The target was a DUF427 domain-containing protein from Rhodococcus.

Target sequence: MSKALSHARKVQSVAPNGTVATEPNPRRIRAYFGGEVVADTTESIYVFEKDHLPAYYIPRTDVRNEFLRDSDTTSVCPRKGVATYRTIQVAGKTSVDALWTYPEPLADALDLSAYVSFYWDRVDAWFEEDEQVFVHPRDPYVRVDVLPSSRHVQIYVGDALVADTHRPKILFETGLPPRYYVPRIDVKHWLFTESTTTTACPYKGTASYVSMPSGPKDIAWFYPQTSATGIENHLSFYAERGARIVVDGKVLGV

Starting nanobody, numbered sequentially along the chain: QVQLQESGGGLVQPGGSLRLSCAASGSIYGINRMGWYRQAPGKQREQVATIDERDHLKYADSVKGRFTISRDNAKNTVYLQMNSLKPEDTAVYYCNADVSVRQRVREDSWGQGTQVTVSS

Co-folded model of the target and the binder:
């Protein structure tokens, strides 16, 4: 899971001990809390650490200090040093210890003292450019490719054939097995009811789900709006929840 | 439903060492913080050491320099290495985790506790 370290030789700066890498983030990053923009920057950096999701580090000068309150909280990162914290307070809303900084970097660490970083869920919303990002920062080394295909995809639940297409879209995501998206017109839609379940992905957006009334709950998902062009109006099925997915006559092993 | 399973407690002589483990299982989307608390007879539960999703570590002053918290994210497991143990470290040690079970839905879970006894 330390993908950044395998690519560290290109645009990255790497700590002398090899455990932390940074690289510039060319995207504009905004964070919102309490109806206010609390950070707005085009000069953030990604910080990569082994077995961790990437983090945005934002220049101190691009954070709205009028919303920040001092905190006595400290913590220690063995790779980056002592973290000191501040709280966000906007009107009547407070987010305690929402951001940190490393004012005195360790001798063998990268100097991050000009930056702050936020706990993702201690602000209300994050944007890359004008698109909202959910869950965590997008990893620039994760690729999400949606490719049109002429493979024959059949989906069974129990003995029932619920979807059958020769024109699936296949989604390839770095580090994950392919997912097969069936056009809605090729799905027996009357067998399913919409669910109130939603989930979010930083790369694909918010998924909605469908269930079978007397069968598996939330067995398929779709994205009503997505930046992953091509899977609009398509459903993908969970083999893990009882869908049997057959591609060109071969049952996928899940 | 997140379940926490502690192990590694026991009886040890002063100056000795123990290593506690806590593994989290169940529907886990992410782990925001894990750590150890302890409760001696007749006393309130106190924080011993915590580690968050960015490896920010906090230690109680009474254990700093003697105890080390660490984790293995692939196994959803946190460890507490306890060195130079003293009789005053005798307590039931509880694992605690602040876990996301899905986006923006958190669950605060506790283990059953493991006894650590330091006596000659």
């Amino acid at each position: 899971m330390s993908k950044a370290l395998s690519h560290a030789r290109k645009v990255q700066s790497v700590a002398p001990n090899g455990t932390v890498a940074t690289e510039p983030n060319p995207r504009r990053i905004r964070a919102y809390f309490g109806g206010e923009v609390v950070a707005d920057t085009t000069e953030s950096i990604y910080v990569f650490e082994k077995d961790h999701l990437p983090a945005y580090y934002i220049p101190r000068t691009d954070v709205r200090n009028e919303f920040l309150r001092d905190s006595d909280t400290t913590s220690v990162c063995p790779r980056k040093g002592v973290a000191t914290y501040r709280t966000i307070q906007v009107a009547g809303k407070t987010s305690v210890d929402a951001l940190w900084t490393y004012p005195e970097p360790l001798a063998d660490a990268l100097d991050l003292s000009a930056y702050v970083s936020f706990y993702w869920d201690r602000v209300d919303a994050w944007f890359e450019e004008d698109e909202q990002v959910f869950v965590h920062p997008r990893d620039p080394y994760v690729r999400v490719d949606v490719l049109p295909s002429s493979r024959h995809v059949q989906i069974y639940v129990g003995d029932a054939l619920v979807a059958d297409t020769h024109r699936p879209k296949i989604l390839f995501e770095t580090g994950l097995p392919p997912r097969y998206y069936v056009p809605r017109i090729d799905v027996k839609h009357w067998l399913f009811t919409e669910s109130t379940t939603t989930t979010a992905c930083p790369y694909k957006g918010t998924a909605s789900y469908v269930s079978m009334p007397s069968g598996p709950k939330d067995i398929a998902w779709f994205y009503p709006q997505t930046s992953a062009t091509g899977i609009e109006n398509h459903l993908s099925f969970y083999a893990e929840r009882g869908a049997r997915i057959v591609v060109d006559g071969k049952v996928l092993g899940v | 439903q997140v379940q926490l399973q502690e192990s590694g407690g026991g009886l040890v002589q002063p100056g000795g060492s123990l290593r506690l483990s806590c593994a989290a299982s169940g529907s886990i989307y992410g782990i925001n913080r894990m750590g150890w608390y302890r409760q001696a007879p007749g006393k309130q539960r106190e924080q011993v050491a915590t580690i968050d999703e960015r490896d920010h570590l906090k230690y109680a002053d009474s254990v700093k320099g003697r105890f080390t918290i660490s984790r293995d994210n692939a196994k959803n497991t946190v460890y507490l290495q306890m060195n130079s143990l003293k009789p005053e470290d005798t307590a039931v040690y509880y694992c605690n985790a602040d876990v996301s079970v899905r986006q923006r839905v958190r669950e605060d879970s506790w283990g059953q506790g493991t006894q650590v006894t330091v006596s000659s």

All structures and binding effects described here were computed, and none was measured.

## Trial 1: N32Y

The swap N32Y, in CDR1, caused the modelled interface to deteriorate. The binder's Asn32 had made no steady contact with the target, and with tyrosine there the complex could not be modelled with confidence, leaving no reliable contacts to explain the result. The starting design remained the template, the best design so far and the basis for the next trial.

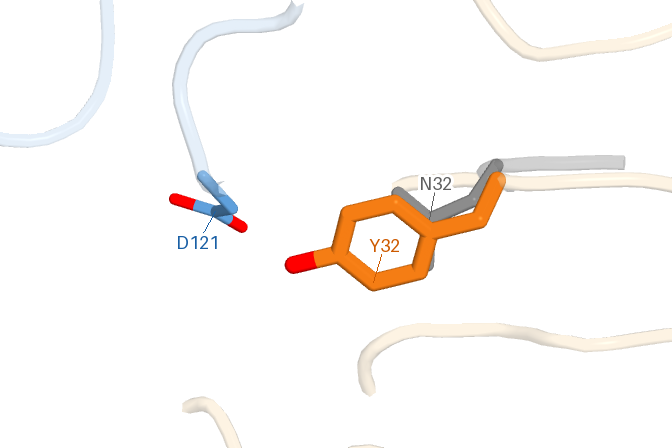
N32Y near target Asp121, with the variant laid onto the earlier pose (old side chain gray, new side chain orange, target residues blue). Dashes in these pictures mark polar contacts in a single prediction; the text goes by what most predictions agree on, which may be fewer bonds.

## Trial 2: G30H and R54H

With G30H in CDR1 and R54H in CDR2, the modelled interface improved. Binder position 30 had no steady target contact before or after. The binder's Arg54 had hydrogen-bonded to the backbone of target Leu53 and Pro54 and rested against Ala55 and Trp100, whereas His54 lay against target Trp100 and Tyr119. A compact ring may suit these aromatic neighbours, although the effects of the swaps were not separated. Both entered the template.

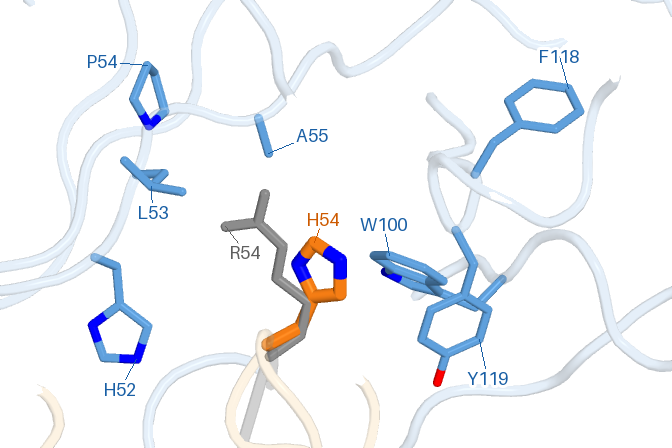
R54H among target His52, Leu53, Pro54, Ala55, Trp100, Phe118 and Tyr119.

## Trial 3: N32K and R102S

Combining N32K in CDR1 with R102S in CDR3 improved the modelled interface. The binder's Lys32 only grazed target Asp121, as Asn32 had in the template. Its Ser102 brushed target Thr199 and Ala200, where Arg102 had lacked a steady partner. A positive charge near the aspartate could have helped, but such faint contacts explained little and neither swap could be credited individually. Both were carried forward.

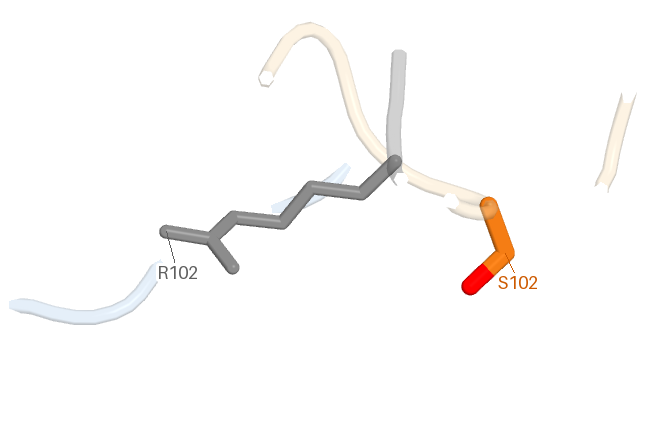
R102S, with the old binder laid onto the new pose and no target residue close enough to be drawn.

## Trial 4: K32Y and E107A

The modelled interface deteriorated when K32Y was paired with the CDR3 swap E107A. The binder's Tyr32 pressed against target Asp121 more fully than Lys32 had, but carried no charge to complement it. Binder position 107 had no steady target contact as either glutamate or alanine. The binder's His30, which rested on target Leu53 in the template's model, lost that contact. Neither swap was kept.

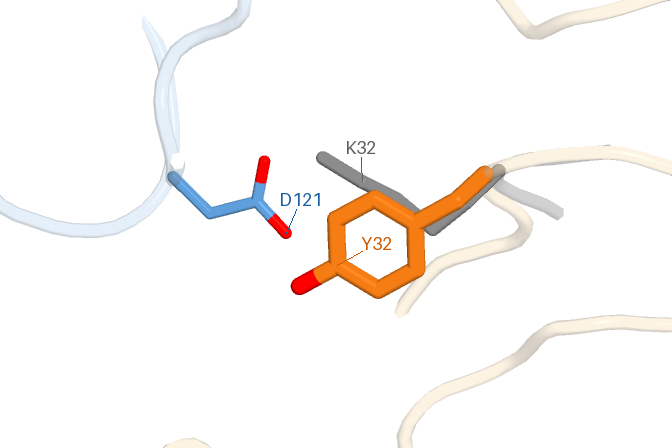
K32Y beside target Asp121.

## Trial 5: K32Y

On its own, K32Y also made the modelled interface deteriorate. The light touch of binder Lys32 on target Asp121 gave way to a tyrosine with no steady contact. This swap was therefore unfavourable even without E107A, perhaps because it put a bulky, neutral ring near an acidic residue. The template kept Lys32.

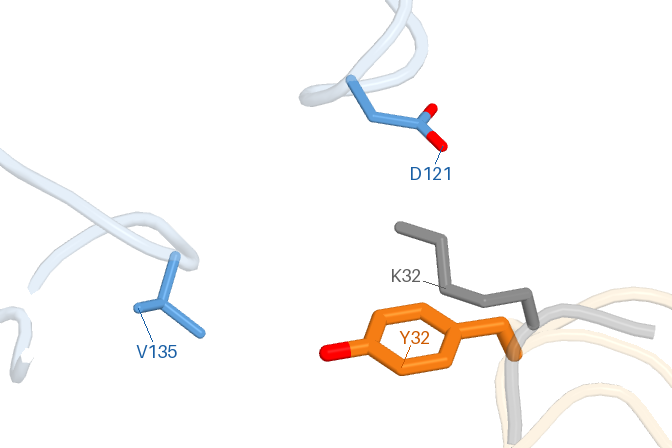
K32Y with target Asp121 and Val135.

## Trial 6: L57F

Deterioration of the modelled interface followed L57F in CDR2. The binder's Leu57 had formed a backbone-to-backbone hydrogen bond with Val76, in a target strand, and had nestled against Val76 and Pro78. Phe57 preserved the hydrogen bond and the proline contact but no longer packed against the valine. A branched aliphatic side chain probably fitted this surface better than a rigid ring, and leucine was retained.

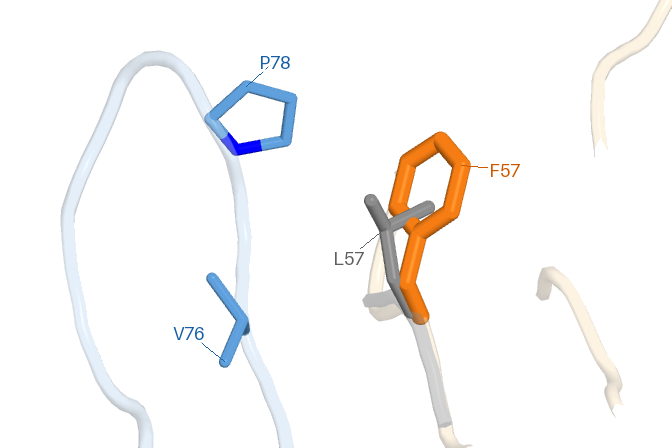
L57F next to target Val76 and Pro78.

## Trial 7: D98R

The CDR3 swap D98R improved the modelled interface. Neither aspartate nor arginine at this binder position touched the target steadily, so the effect appeared indirect. The binder's Gln103 gained hydrogen bonds to the backbone of target Trp120 and Val123 and settled against Asp124, while its His30 left target Leu53. The charge reversal may have reshaped CDR3 or made it more compatible with this acidic stretch of the target. Arg98 joined the template.

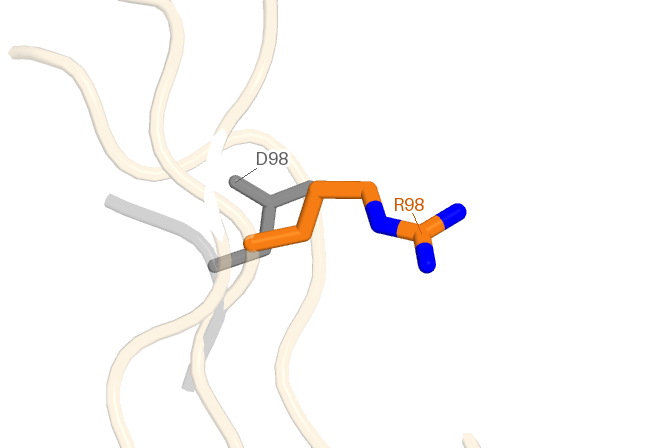
D98R, with no target residue near enough to be drawn.

## Trial 8: I28F and K58I

When I28F in CDR1 accompanied K58I in CDR2, the modelled interface deteriorated. Binder position 28 had no steady target contact in either form, and Ile58 lay against target Ser75 just as Lys58 had. The clearer change was in CDR3, where the binder's Gln103 gave up target Trp120, Val123 and Asp124 and leaned on Phe134 instead. Losing its backbone hydrogen bonds may have been the cost. The template was unchanged.

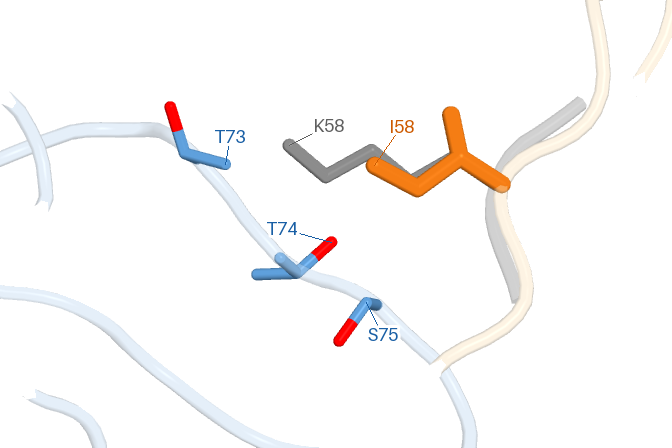
K58I alongside target Thr73, Thr74 and Ser75.

## Trial 9: K58I

K58I alone was enough for the modelled interface to deteriorate. The binder's Ile58 again preserved the contact with target Ser75, and its Gln103 again let go of target Trp120, Val123 and Asp124. Binder Tyr29 and His30 gained contacts with target Val135 and Leu53, respectively, which evidently did not compensate. Lysine may better suit the polar strand around target Ser75, but the local contacts did not explain the distant rearrangement. Lys58 stayed.

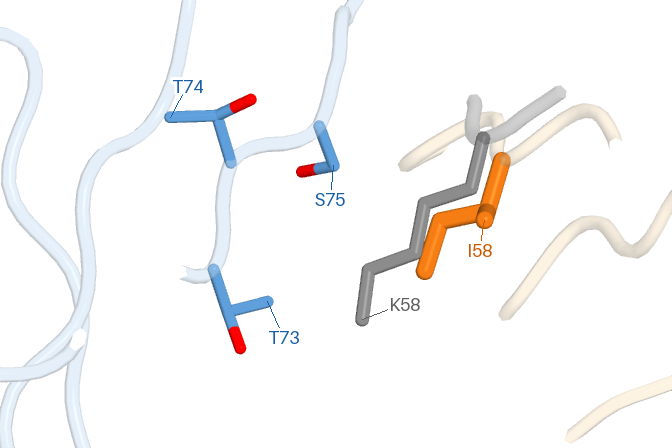
K58I near target Thr73, Thr74 and Ser75.

## Trial 10: E53D

After E53D in CDR2, the modelled interface was essentially unchanged. Both side chains at this binder position merely skimmed target His52 and Tyr119, which probably explained why shortening the residue while keeping its charge mattered little. The binder's Arg106 gained a hydrogen bond to the backbone of target Asp121 without a clear overall benefit. The swap was not adopted.

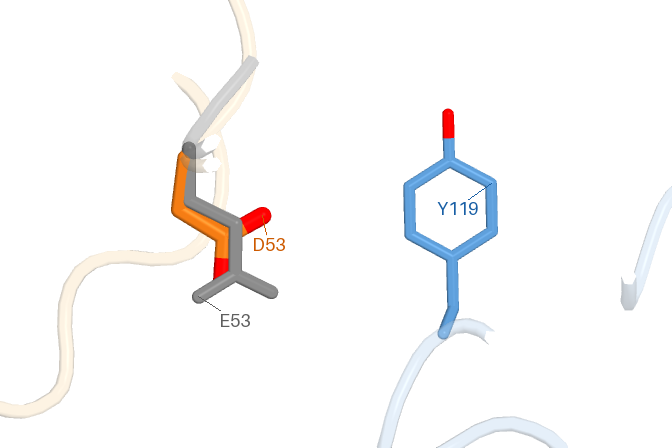
E53D beside target Tyr119.

## Trial 11: K32Y

Made in the template that now carried Arg98, K32Y caused the modelled interface to deteriorate sharply. The binder's Lys32 had lightly touched target Trp120, Asp121 and Val135, whereas Tyr32 brushed only the valine. The pose shifted, binder His30 returned to target Leu53, and binder Gln103 lost its hold on target Trp120, Val123 and Asp124. Tyrosine seemed poorly matched to the surroundings of target Asp121 in this background too, and it was discarded.

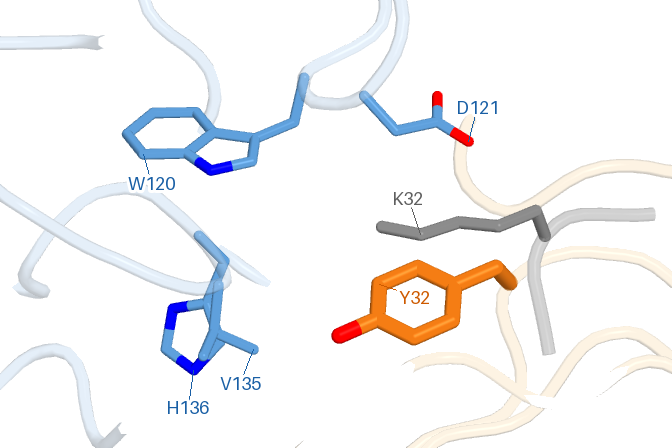
K32Y with target Trp120, Asp121, Val135 and His136.

## Trial 12: R104K

The modelled interface deteriorated with R104K in CDR3. The binder's Arg104 had lain along target Arg122, Val123 and Asp124, forming a salt bridge with the aspartate, but Lys104 made no steady contact. Positive charge alone thus appeared insufficient. Arginine's longer reach and flat guanidinium group, which can donate hydrogen bonds in several directions, probably mattered as well. The template kept Arg104.

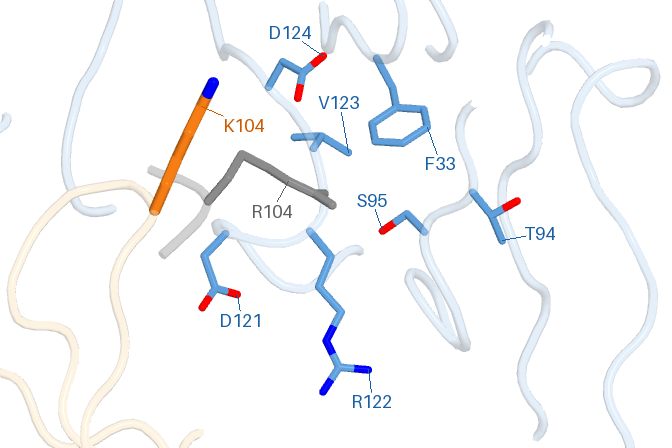
R104K with target Phe33, Thr94, Ser95 and Asp121 to Asp124.

## Trial 13: R106G

R106G, also in CDR3, led the modelled interface to deteriorate. The binder's Arg106 had rested on target Asp121 and formed a salt bridge with it, despite lying near the like-charged target Arg122. Gly106 had no steady contact, the pose moved, and binder Gln103 came away from target Trp120, Val123 and Asp124 as binder His30 met target Leu53. The salt bridge apparently outweighed any repulsion, although glycine may also have loosened the loop. Arg106 was retained.

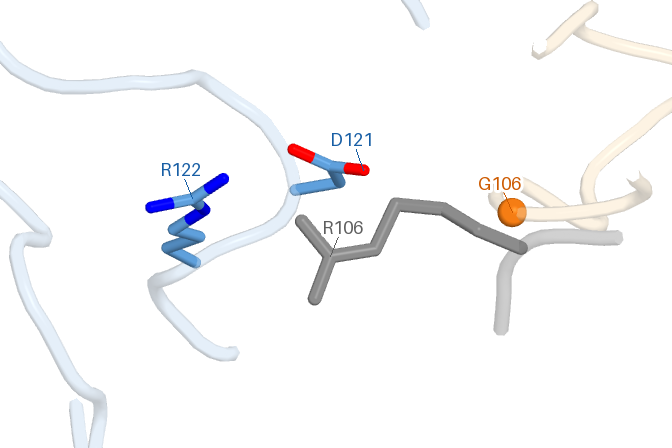
R106G near target Asp121 and Arg122.

## Trial 14: K32R

Making the swap K32R improved the modelled interface. Where the binder's Lys32 had only grazed the target, Arg32 packed against Trp120 and Asp121, formed a salt bridge with Asp121 and hydrogen-bonded to the backbone of Val135. Further contacts appeared nearby: binder Ile28 met target Thr199, binder His30 met target Val135, and binder Ser100 hydrogen-bonded to target Asp121. The guanidinium group seemed able to link acidic, aromatic and backbone partners in a way that asparagine, lysine and tyrosine had not. This variant became the template.

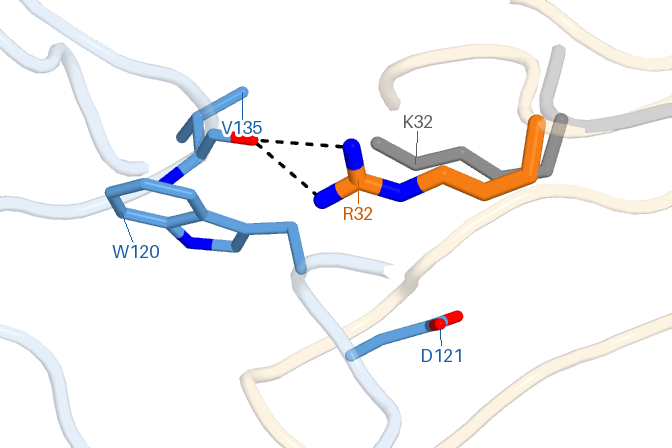
K32R among target Trp120, Asp121 and Val135.

## Trial 15: S100D

A large deterioration of the modelled interface came with S100D in CDR3. The binder's Ser100 had hydrogen-bonded to target Asp121, whereas Asp100 had no steady contact and was probably repelled by that carboxylate. The pose shifted, separating binder Ile28, His30 and Arg32 from target Thr199, Val135 and Trp120, respectively. Binder Tyr29 and His30 settled on target Val135 and Leu53, and binder Arg33 approached the like-charged target Arg122. Serine remained in the template.

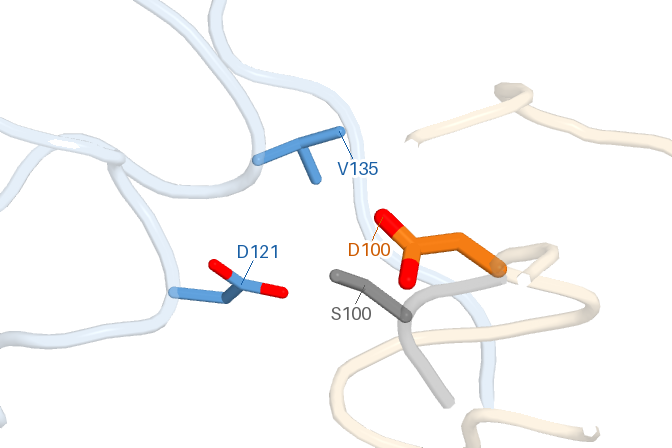
S100D with target Asp121 and Val135.

## Trial 16: H56F and R104E

Together, H56F in CDR2 and R104E in CDR3 made the modelled interface deteriorate severely. The binder's His56 had sat against target Ser75, Ala83 and Trp100 while hydrogen-bonding to Tyr85, Tyr102 and Tyr119. Phe56 occupied the same site, also touching target Cys77 and Tyr102, but its ring could not supply those hydrogen bonds.

The binder's Glu104 rested on target Thr199, having lost the arginine's contacts along target Asp121 to Asp124, including a backbone hydrogen bond and the salt bridge. The pose changed, and binder Ile28, His30 and Arg32 again left target Thr199, Val135 and Trp120. New contacts, including binder Tyr29 with target His136 and binder Gln103 with target Cys201, did not offset the losses. Either swap could have been responsible, and both were dropped.

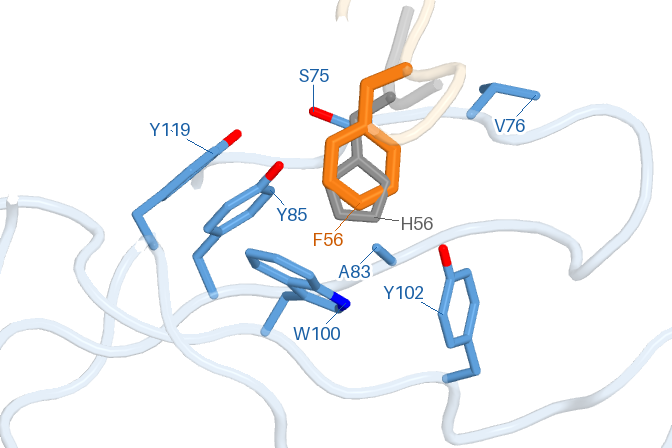
H56F amid target Ser75, Val76, Ala83, Tyr85, Trp100, Tyr102 and Tyr119.

## Trial 17: I28V

The CDR1 swap I28V left the modelled interface about the same. The binder's Ile28 had rested on target Thr199, while the shorter Val28 only brushed target Arg241, suggesting that the threonine contact contributed little. The template was kept.

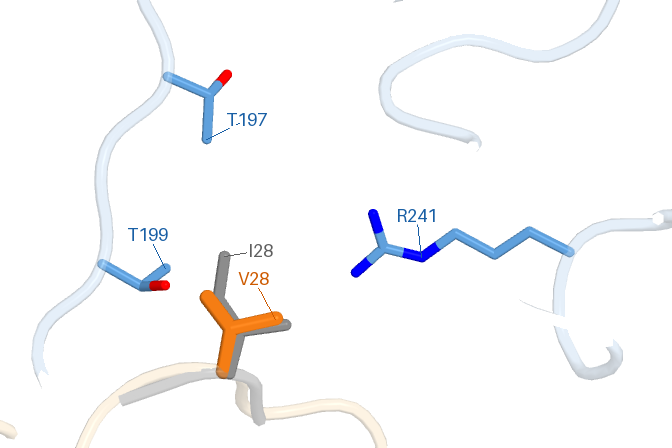
I28V near target Thr197, Thr199 and Arg241.

## Overall design and target preferences

The best design overall came from trial 14 and differed from the start by G30H, N32R, R54H, D98R and R102S. Its interface was modelled with confidence and was predicted to be greatly improved over the starting one.

Final sequence: QVQLQESGGGLVQPGGSLRLSCAASGSIYHIRRMGWYRQAPGKQREQVATIDEHDHLKYADSVKGRFTISRDNAKNTVYLQMNSLKPEDTAVYYCNARVSVSQRVREDSWGQGTQVTVSS

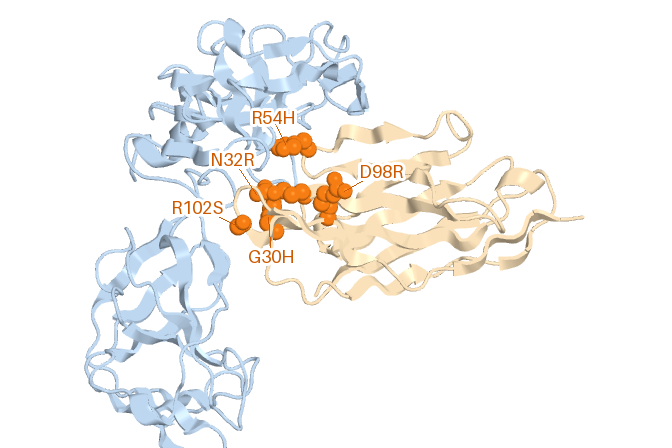
The whole final complex, with the target in pale blue, the binder in pale orange and side chains that differ from the start as orange spheres.

The predictions favoured a binder that met the target's acidic Asp121 and Asp124 with arginines and neutral hydrogen-bond donors. Binder Arg32, Arg106 and Ser100 converged on the former, Arg104 paired with the latter, and Gln103 held the adjacent target backbone. Lysine was a poorer choice at binder positions 32 and 104, while arginine at 98 appeared to help without steady target contact.

In CDR2, the favoured models placed binder His54 and His56 among the target's aromatic residues, with His56 bonding to its tyrosines, although neither histidine was tested in isolation. Binder Asp52 bonded to target Tyr119 and Asp55 to target His52 and Arg79, and framework Arg71 and Asn73 reached target His52 and Asp51; these binder positions were never varied. Along the target strand, leucine was preferred to phenylalanine at binder position 57, and lysine to isoleucine at 58.

Conservative swaps at binder positions 28 and 53 were tolerated. The predictions argued against tyrosine at binder position 32, glycine at 106, and acidic side chains facing the target's aspartates, most clearly at binder position 100.